Antibody Fv substitutions against the small subunit of nitrite reductase

The site on this target, the nitrite reductase (NADH) small subunit from Pseudomonadota, posed a problem of mixed chemistry. It consisted mostly of loops, where acidic and basic side chains lay among prolines and other nonpolar residues. A binder had to cover the nonpolar surface without leaving polar groups buried and unpartnered. All structures and binding effects described here were predicted by computation, not measured.

Target sequence: MGGRLSNSGVCALVNGKQVAVFRLDDDSLYALDNRDPFSRANVLARGIVGDVKGERVVASPVYKHHFSLASGACVEDPAVQLKVYPVRVEGHTVWVGNGS

Starting Fv: VH: QVQLVQSGAEVKKPGASVKVSCKASGYDDDYYSMNWMRQAPGQGLEWMGWIQANSDVTKYADKFQGRVTFTLDTSISTAYMELSRLRSDDTAVYYCARWEVLRRVLRVYWGQGTLVTVSS VL: DVVMTQSPLSLPVTLGQPASISCRSSQSLVNSNGDTKLHWYLQKPGQSPQLLIYKASNRASGVPDRFSGSGSGTDFTLKISRVEAEDVGVYYCMQTFQLPFTFGQGTKLEIK

A model of the two together, with the target as the first chain:
């Protein structure tokens, strides 16, 4: 899935919370909170996917904070970590778990 | 403006557990980390870990891993720190500190501290 | 772990005179976005700590402008231009660059 690392994920609603879902070039899936904790805006699905020292991240479009797609940890602020959600694809459908 | 009020002093025997509460009042935001520190008598500050308010994700310093648990009850705006298998060198003042970052400005609010004395 | 080393550990100062406190980290505290994750606290006698300076040089809300912070990388300084009686206490530097967060040993400021 080359090129799918680029500029956007999709947003889903899971138990009333917005969840950003990303599919990467190796077909791996990640889901985390859509709300950027530094701006309080629901924008992470519009963030840029990248890599920091082998860790796949999304950069928030507001203040450019980077969040690990696997863990939700903020690269720039170790006091901040987003909730991440289990996610998988079956056929044409993406399934997002309730988190934990 | 947030104020943090902690539960009162406790005296415990070695091997017991203690649970310290930290209640927030005033303006409240669900995007913060609650940090826990301790300070042994006449000593400096030591970071124990944090809990994220909106996700309940926890991080513990390795020294406390397996003995400490942080929880948060958002319905009453109260954080808890429970430390088990207490020993005499756990005697300290325990602080909660709420860390908020908005638009790159850091605000930190501290509780008043809770003295935990561990003695036989 | 990042080791934070303060000097001096004891600082007697004449009222109205300047004071300077040094903090050194065992590694750079500058993160990828250019922020320096070094903060200063004051713990007045019998009180909990209060934030003075965040990100090396930014005064927290309500902190008088006689307090200033400087430095980048591994060497940091807190300065008080004119010490007042209310400035007595123990000053701590703290890094939040990586887990675990760590503090300096503290500098006890006293009026001579």
């Amino acid at each position: 899935m080359g090129g799918r690392l680029s500029n956007s994920g999709v947003c889903a609603l899971v138990n009333g919370k917005q969840v950003a879902v990303f599919r990467l070039d190796d077909d791996s899936l990640y889901a985390l909170d859509n709300r950027d904790p530094f701006s309080r805006a629901n924008v992470l699905a519009r963030g840029i996917v990248g890599d920091v020292k082998g860790e796949r991240v999304v950069a928030s479009p507001v203040y450019k904070h980077h969040f690990s797609l696997a863990s939700g940890a903020c690269v720039e602020d170790p006091a901040v970590q987003l909730k991440v959600y289990p996610v998988r694809v079956e056929g044409h459908t993406v399934w997002v778990g309730n988190g934990s | 403006q947030v104020q943090l009020v902690q539960s009162g002093a406790e005296v415990k025997k070695p091997g017991a557990s203690v649970k310290v509460s930290c209640k927030a009042s005033g303006y409240d935001d669900d995007y913060y980390s609650m940090n826990w520190m301790r300070q042994a008598p006449g000593q400096g500050l030591e970071w124990m870990g944090w809990i994220q308010a909106n996700s309940d994700v926890t991080k513990y310093a390795d020294k406390f891993q397996g003995r400490v648990t942080f929880t948060l009850d958002t319905s009453i705006s109260t954080a808890y720190m429970e430390l088990s298998r207490l020993r005499s060198d756990d005697t300290a003042v325990y602080y909660c500190a709420r860390w908020e970052v908005l638009r790159r400005v850091l605000r930190v609010y501290w509780g008043q501290g809770t003295l935990v004395t561990v003695s036989s | 772990d990042v080791v934070m080393t303060q000097s001096p550990l004891s600082l007697p100062v004449t009222l109205g005179q300047p004071a300077s406190i040094s903090c050194r980290s065992s590694q750079s505290l500058v993160n990828s976005n250019g922020d320096t994750k070094l903060h200063w606290y004051l713990q007045k006698p019998g009180q909990s700590p209060q934030l003075l300076i965040y990100k090396a040089s930014n005064r927290a809300s309500g902190v008088p402008d006689r307090f200033s912070g400087s430095g980048s990388g591994t060497d940091f300084t807190l300065k008080i231009s004119r010490v007042e009686a209310e400035d007595v206490g123990v000053y701590y530097c703290m890094q939040t660059f990586q887990l675990p967060f760590t503090f300096g040993q503290g500098t006890k400021l006293e009026i001579k």

HC and LC mark the binder's heavy and light chains, and residues without a prefix belong to the target. Numbering is sequential along each chain. Each candidate was made from, and compared with, the best design so far, called the parent sequence.

1. HC S55P + LC F101R made the modelled interaction much weaker. In the parent sequence, HC S55 in CDR-H2 rested against K83, and LC F101 in CDR-L3 covered P78 and A79. The candidate could not be placed reliably on the target. Proline may have strained the loop, or arginine may have been too polar for that patch, but the effects were not separated.

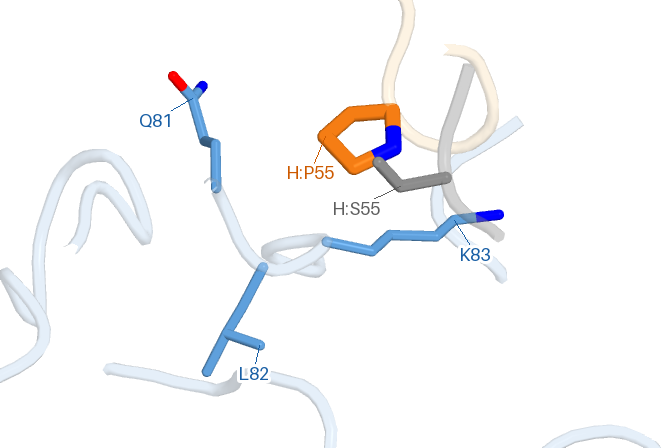
HC S55P near Q81, L82 and K83, with the old side chain in gray, the new one in orange and target residues in blue. Dashes in these pictures mark polar contacts in a single prediction; only those that persist from model to model count as bonds in the text.

2. With HC Y31K + HC S55I + HC V57I, the predicted interaction weakened sharply, and the starting sequence was kept. HC Y31 in CDR-H1 had lain against R35, P37 and R40, while HC S55 and HC V57 met K83 and Q81, respectively. No dependable binding geometry emerged. A lysine between target arginines was a plausible liability, although either isoleucine could also have contributed.

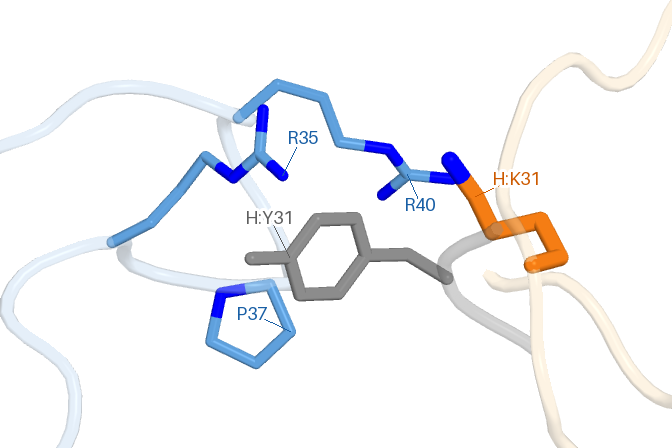
HC Y31K beside R35, P37 and R40, with the candidate laid onto the earlier design's pose.

3. HC L102P strengthened the modelled interaction and was carried forward. This CDR-H3 position exchanged leucine's contact with R40 for proline's contact with F38, and HC V101 gained packing against V80. Proline rings sit well on aromatic faces and restrict loop motion. Those benefits apparently outweighed the costs: HC R103 lost its backbone hydrogen bond with F38 and approached the like-charged R40, and LC N31 lost its packing with E76.

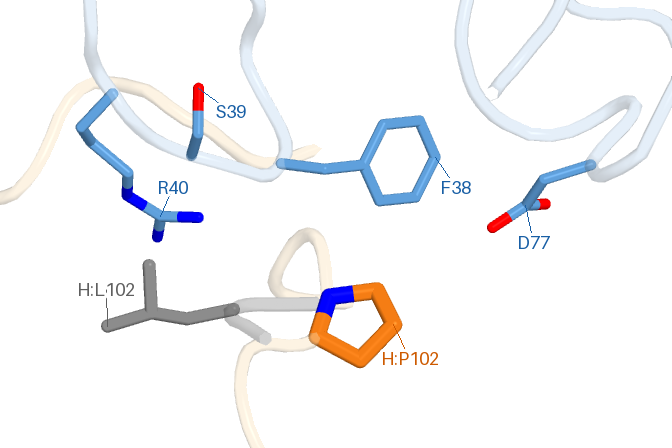
HC L102P with F38, S39, R40 and D77.

4. HC Y32F + LC S32Y + LC K37L gave a stronger computed interaction, and all three entered the parent sequence. In CDR-L1, LC S32 had only grazed V75 and E76, whereas tyrosine reached across V52, H66 and V75. LC K37L gave up a hydrogen bond to the E76 backbone, and LC N31 regained its packing with E76. Neither residue at HC position 32 made steady contact, so the new light-chain ring was the likeliest contributor.

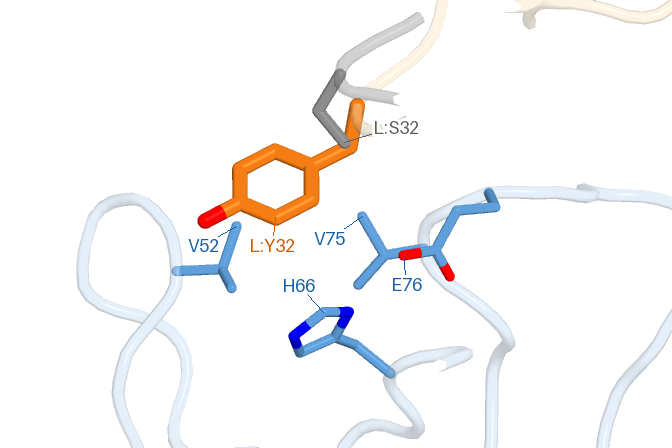
LC S32Y with V52, H66, V75 and E76.

5. The reversion LC Y32S weakened the modelled interaction. Packing against V52, H66 and V75 gave way to marginal contact with V75 and E76. This single substitution isolated the value of the tyrosine, which was retained, and suggested that the patch rewarded a side chain large enough to cover it.

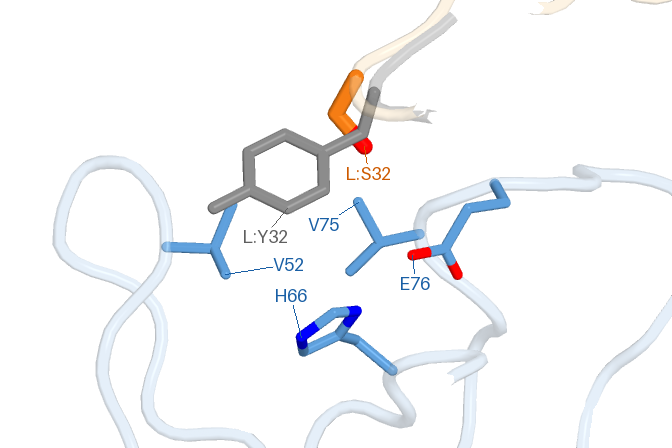
LC Y32S with V52, H66, V75 and E76.

6. The predicted interaction grew stronger with HC D29S + HC Q52N, and both were kept. HC D29S in CDR-H1 removed a salt bridge with R40. In CDR-H2, HC Q52 had touched V80 and hydrogen-bonded to the Q81 backbone. Asparagine bonded to the backbones of both A79 and Q81, as glutamine had in the starting design, and HC S55 gained contact with L82. The shorter amide may have fitted this loop better, but neither substitution was tested alone.

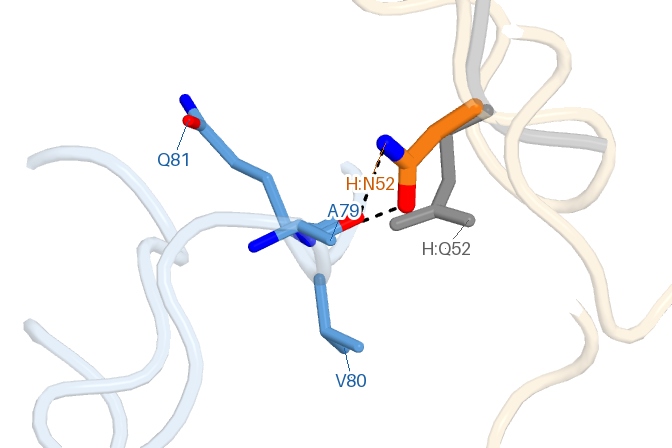
HC Q52N alongside A79, V80 and Q81.

7. HC S55Y left the modelled interaction far weaker and was discarded. Serine had hydrogen-bonded to the Q81 backbone while nestling against L82 and K83. Tyrosine kept that packing and reached D33, but lost the hydrogen bond. A close polar fit seemed to matter more here than added surface.

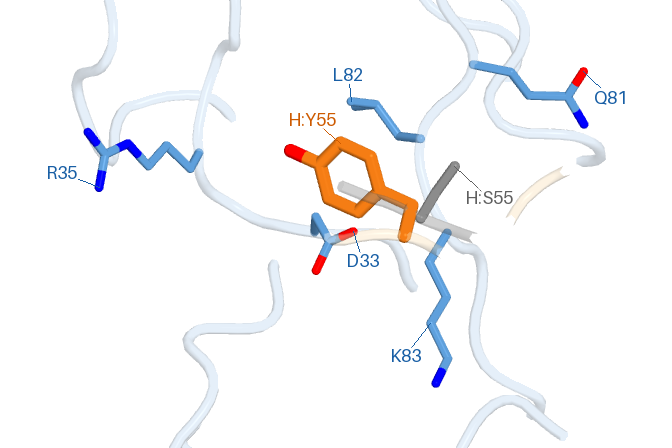
HC S55Y among D33, R35, Q81, L82 and K83.

8. After HC N54D, the computed interaction was weaker, so asparagine stayed. This CDR-H2 residue had scarcely contacted D33 and L82. Aspartate formed salt bridges with K17 and R35, but also sat near the negative charge of D33. Elsewhere, HC W50 lost contact with Q81, and HC R103 with R40. Repulsion and the cost of desolvating a carboxylate may have exceeded the gain from the ion pairs.

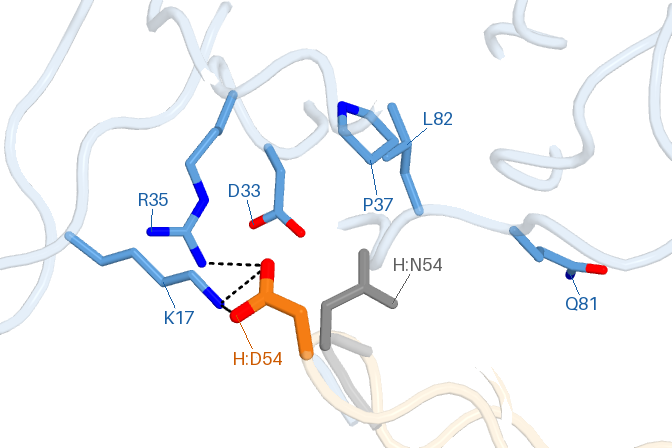
HC N54D with K17, D33, R35, P37, Q81 and L82.

9. HC Y31L + HC S33K greatly weakened the predicted interaction and was not kept. HC Y31 had hydrogen-bonded to R35 and lain against R35, P37 and R40, whereas leucine held no steady contact. HC S33 had just brushed A79, and lysine instead met Q81. The binder shifted, and HC W50 and HC N52 lost their hydrogen bonds to the target backbone. New bonds from LC Y32 to H66 and E76 evidently did not compensate.

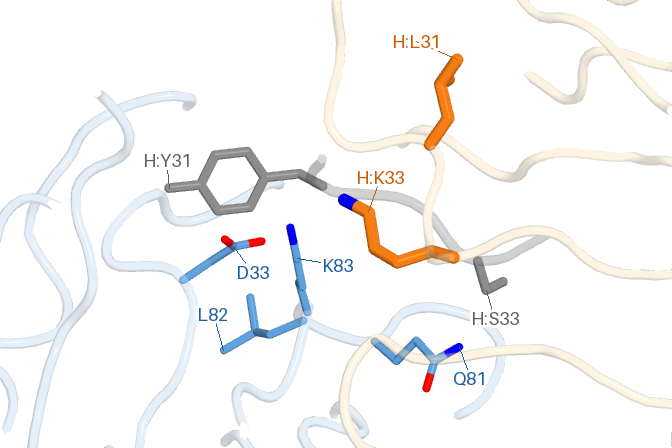
HC Y31L + HC S33K with D33, Q81, L82 and K83, the old binder laid onto the new pose.

10. For HC N54Q + HC S55L, the modelled interaction was much weaker, and the parent sequence stood. HC N54 had been peripheral, while HC S55 had engaged Q81, L82 and K83. The new complex was too uncertain to assign contacts. Leucine's side chain cannot replace serine's hydrogen bond to the Q81 backbone, which offered one explanation without excluding a cost from glutamine.

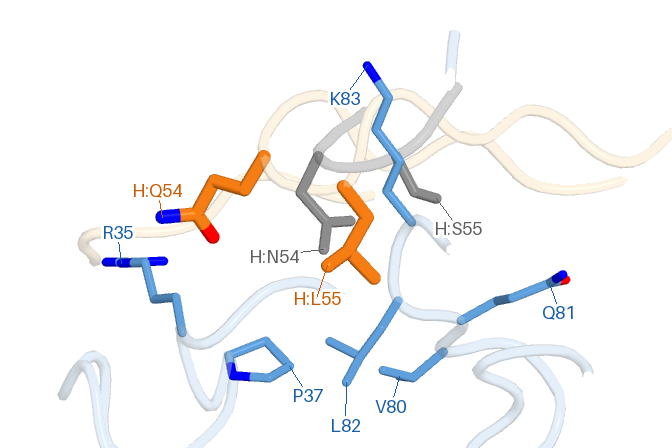
HC N54Q + HC S55L near R35, P37, V80, Q81, L82 and K83.

11. HC P102L + LC L99Y produced a far weaker predicted interaction and was dropped. HC P102 had contacted F38, and LC L99 in CDR-L3 had contacted P78, but their replacements could not be located with confidence. The reversion undid an earlier gain. Because the starting design had bound in the model with HC L102, crowding by tyrosine near P78 was also a possibility.

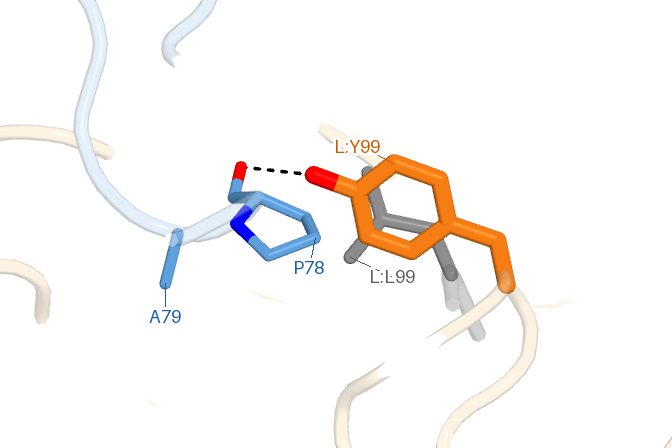
LC L99Y beside P78 and A79.

12. HC S29D + HC Y31Q + HC V57H weakened the computed interaction substantially, and none was retained. Aspartate formed a salt bridge with R35, where serine had only skimmed R40. Glutamine bonded to the R35 backbone but lacked tyrosine's packing. Histidine traded valine's Q81 contact for V84 and the A70 backbone. The binder had moved, costing HC W50 its bond to P78 and HC N52 its bond to A79, so the new polar contacts probably came with a poorer overall fit.

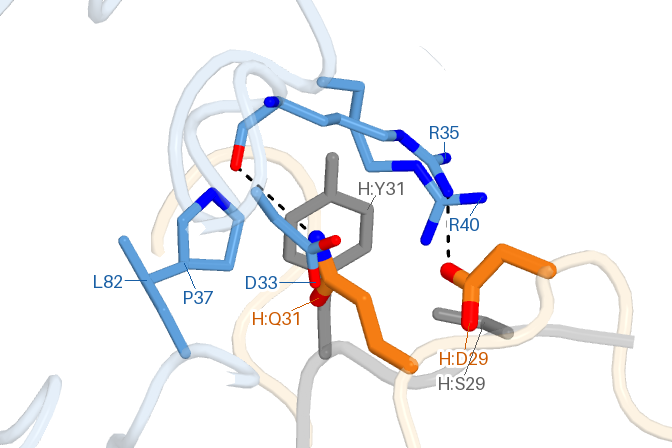
HC S29D + HC Y31Q with D33, R35, P37, R40 and L82, the old binder laid onto the new pose.

13. With HC S33I + HC N52Q + HC S55N, the modelled interaction got weaker, leaving the parent sequence unchanged. Isoleucine made fuller contact with A79, and HC N55 preserved the Q81 backbone bond while adding one to D33. However, HC Q52 lacked the bond to A79, and HC W50 lost its bond to P78. Poorer backbone recognition was a plausible cause, though no single substitution could be blamed.

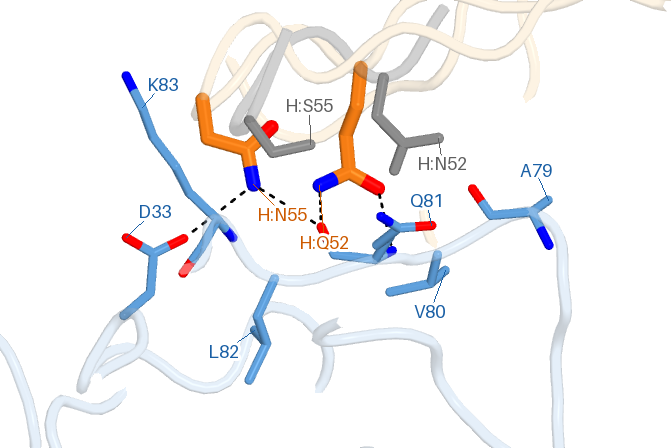
HC N52Q + HC S55N with D33, A79, V80, Q81, L82 and K83.

14. HC W50T made the predicted interaction much weaker and was rejected. The CDR-H2 tryptophan had hydrogen-bonded to the P78 backbone and covered P78, A79 and Q81. Threonine made no lasting contact, and LC L99 also lost its hold on P78. The indole apparently supplied a broad surface and a well-placed donor that the short side chain could not match.

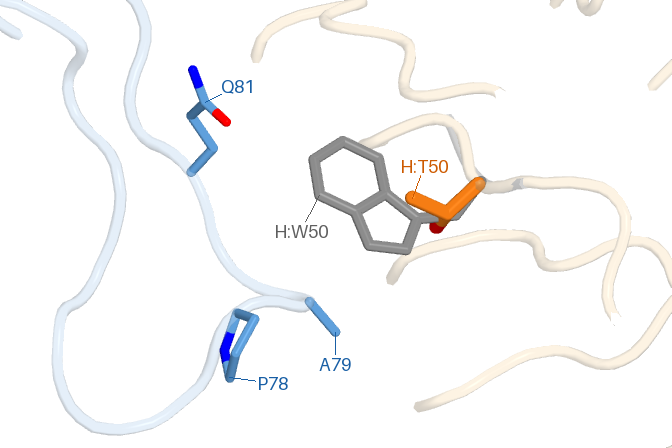
HC W50T next to P78, A79 and Q81.

15. HC V101Y + HC P102I + LC T96M led to a far weaker modelled interaction and was set aside. HC V101 had fitted among P37, F38 and V80, with a backbone hydrogen bond to R40, whereas tyrosine retained only F38. Isoleucine lost proline's F38 contact, and LC position 96 remained marginal. HC Y31 also lost its bond to R35, and HC N52 its bond to A79. Extra bulk in CDR-H3 may have disturbed the neighbouring loops.

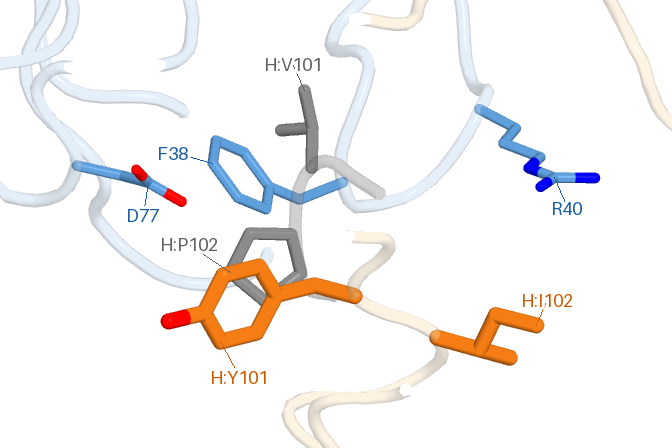
HC V101Y + HC P102I with F38, R40 and D77, the old binder laid onto the new pose.

The best design was candidate 6, carrying HC D29S + HC Y32F + HC Q52N + HC L102P + LC S32Y + LC K37L. Its interface was modelled with confidence, and its predicted interaction was far stronger than that of the starting Fv.

Final Fv: VH: QVQLVQSGAEVKKPGASVKVSCKASGYDSDYFSMNWMRQAPGQGLEWMGWINANSDVTKYADKFQGRVTFTLDTSISTAYMELSRLRSDDTAVYYCARWEVPRRVLRVYWGQGTLVTVSS VL: DVVMTQSPLSLPVTLGQPASISCRSSQSLVNYNGDTLLHWYLQKPGQSPQLLIYKASNRASGVPDRFSGSGSGTDFTLKISRVEAEDVGVYYCMQTFQLPFTFGQGTKLEIK

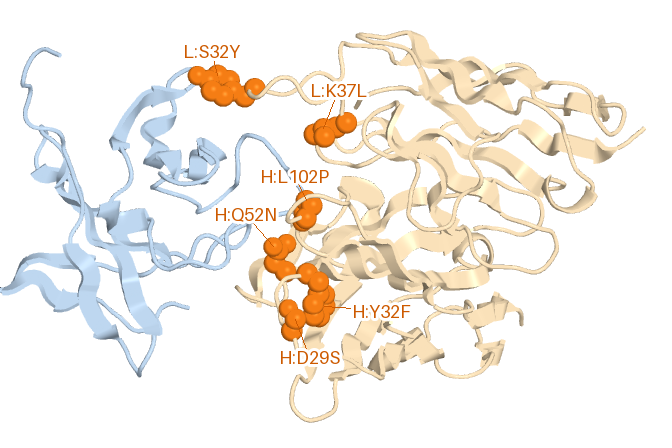
The final complex, with the target in pale blue, the binder in pale orange and side chains that differ from the start as orange spheres.

The predictions favored a binder that gripped the target loop from P78 to K83 through packing and backbone hydrogen bonds. That meant tryptophan at HC 50, a short amide at HC 52 and a small hydroxyl side chain at HC 55, with nonpolar LC L99 and LC F101 against P78. Tyrosines suited the flanks, HC 31 against R35, P37 and R40, and LC 32 against V52, H66 and V75. Compact valine and proline at HC 101 and HC 102 suited the surface around F38.

The predictions disfavored bulk at HC 55, small replacements for the rings at HC 50 and LC 32, and negative charge at HC 54 near D33. Replacing HC Y31 or enlarging HC V101 also fared poorly, though these were tested only in combinations. Added salt bridges did not rescue candidates that lost established packing or hydrogen bonds to the target backbone.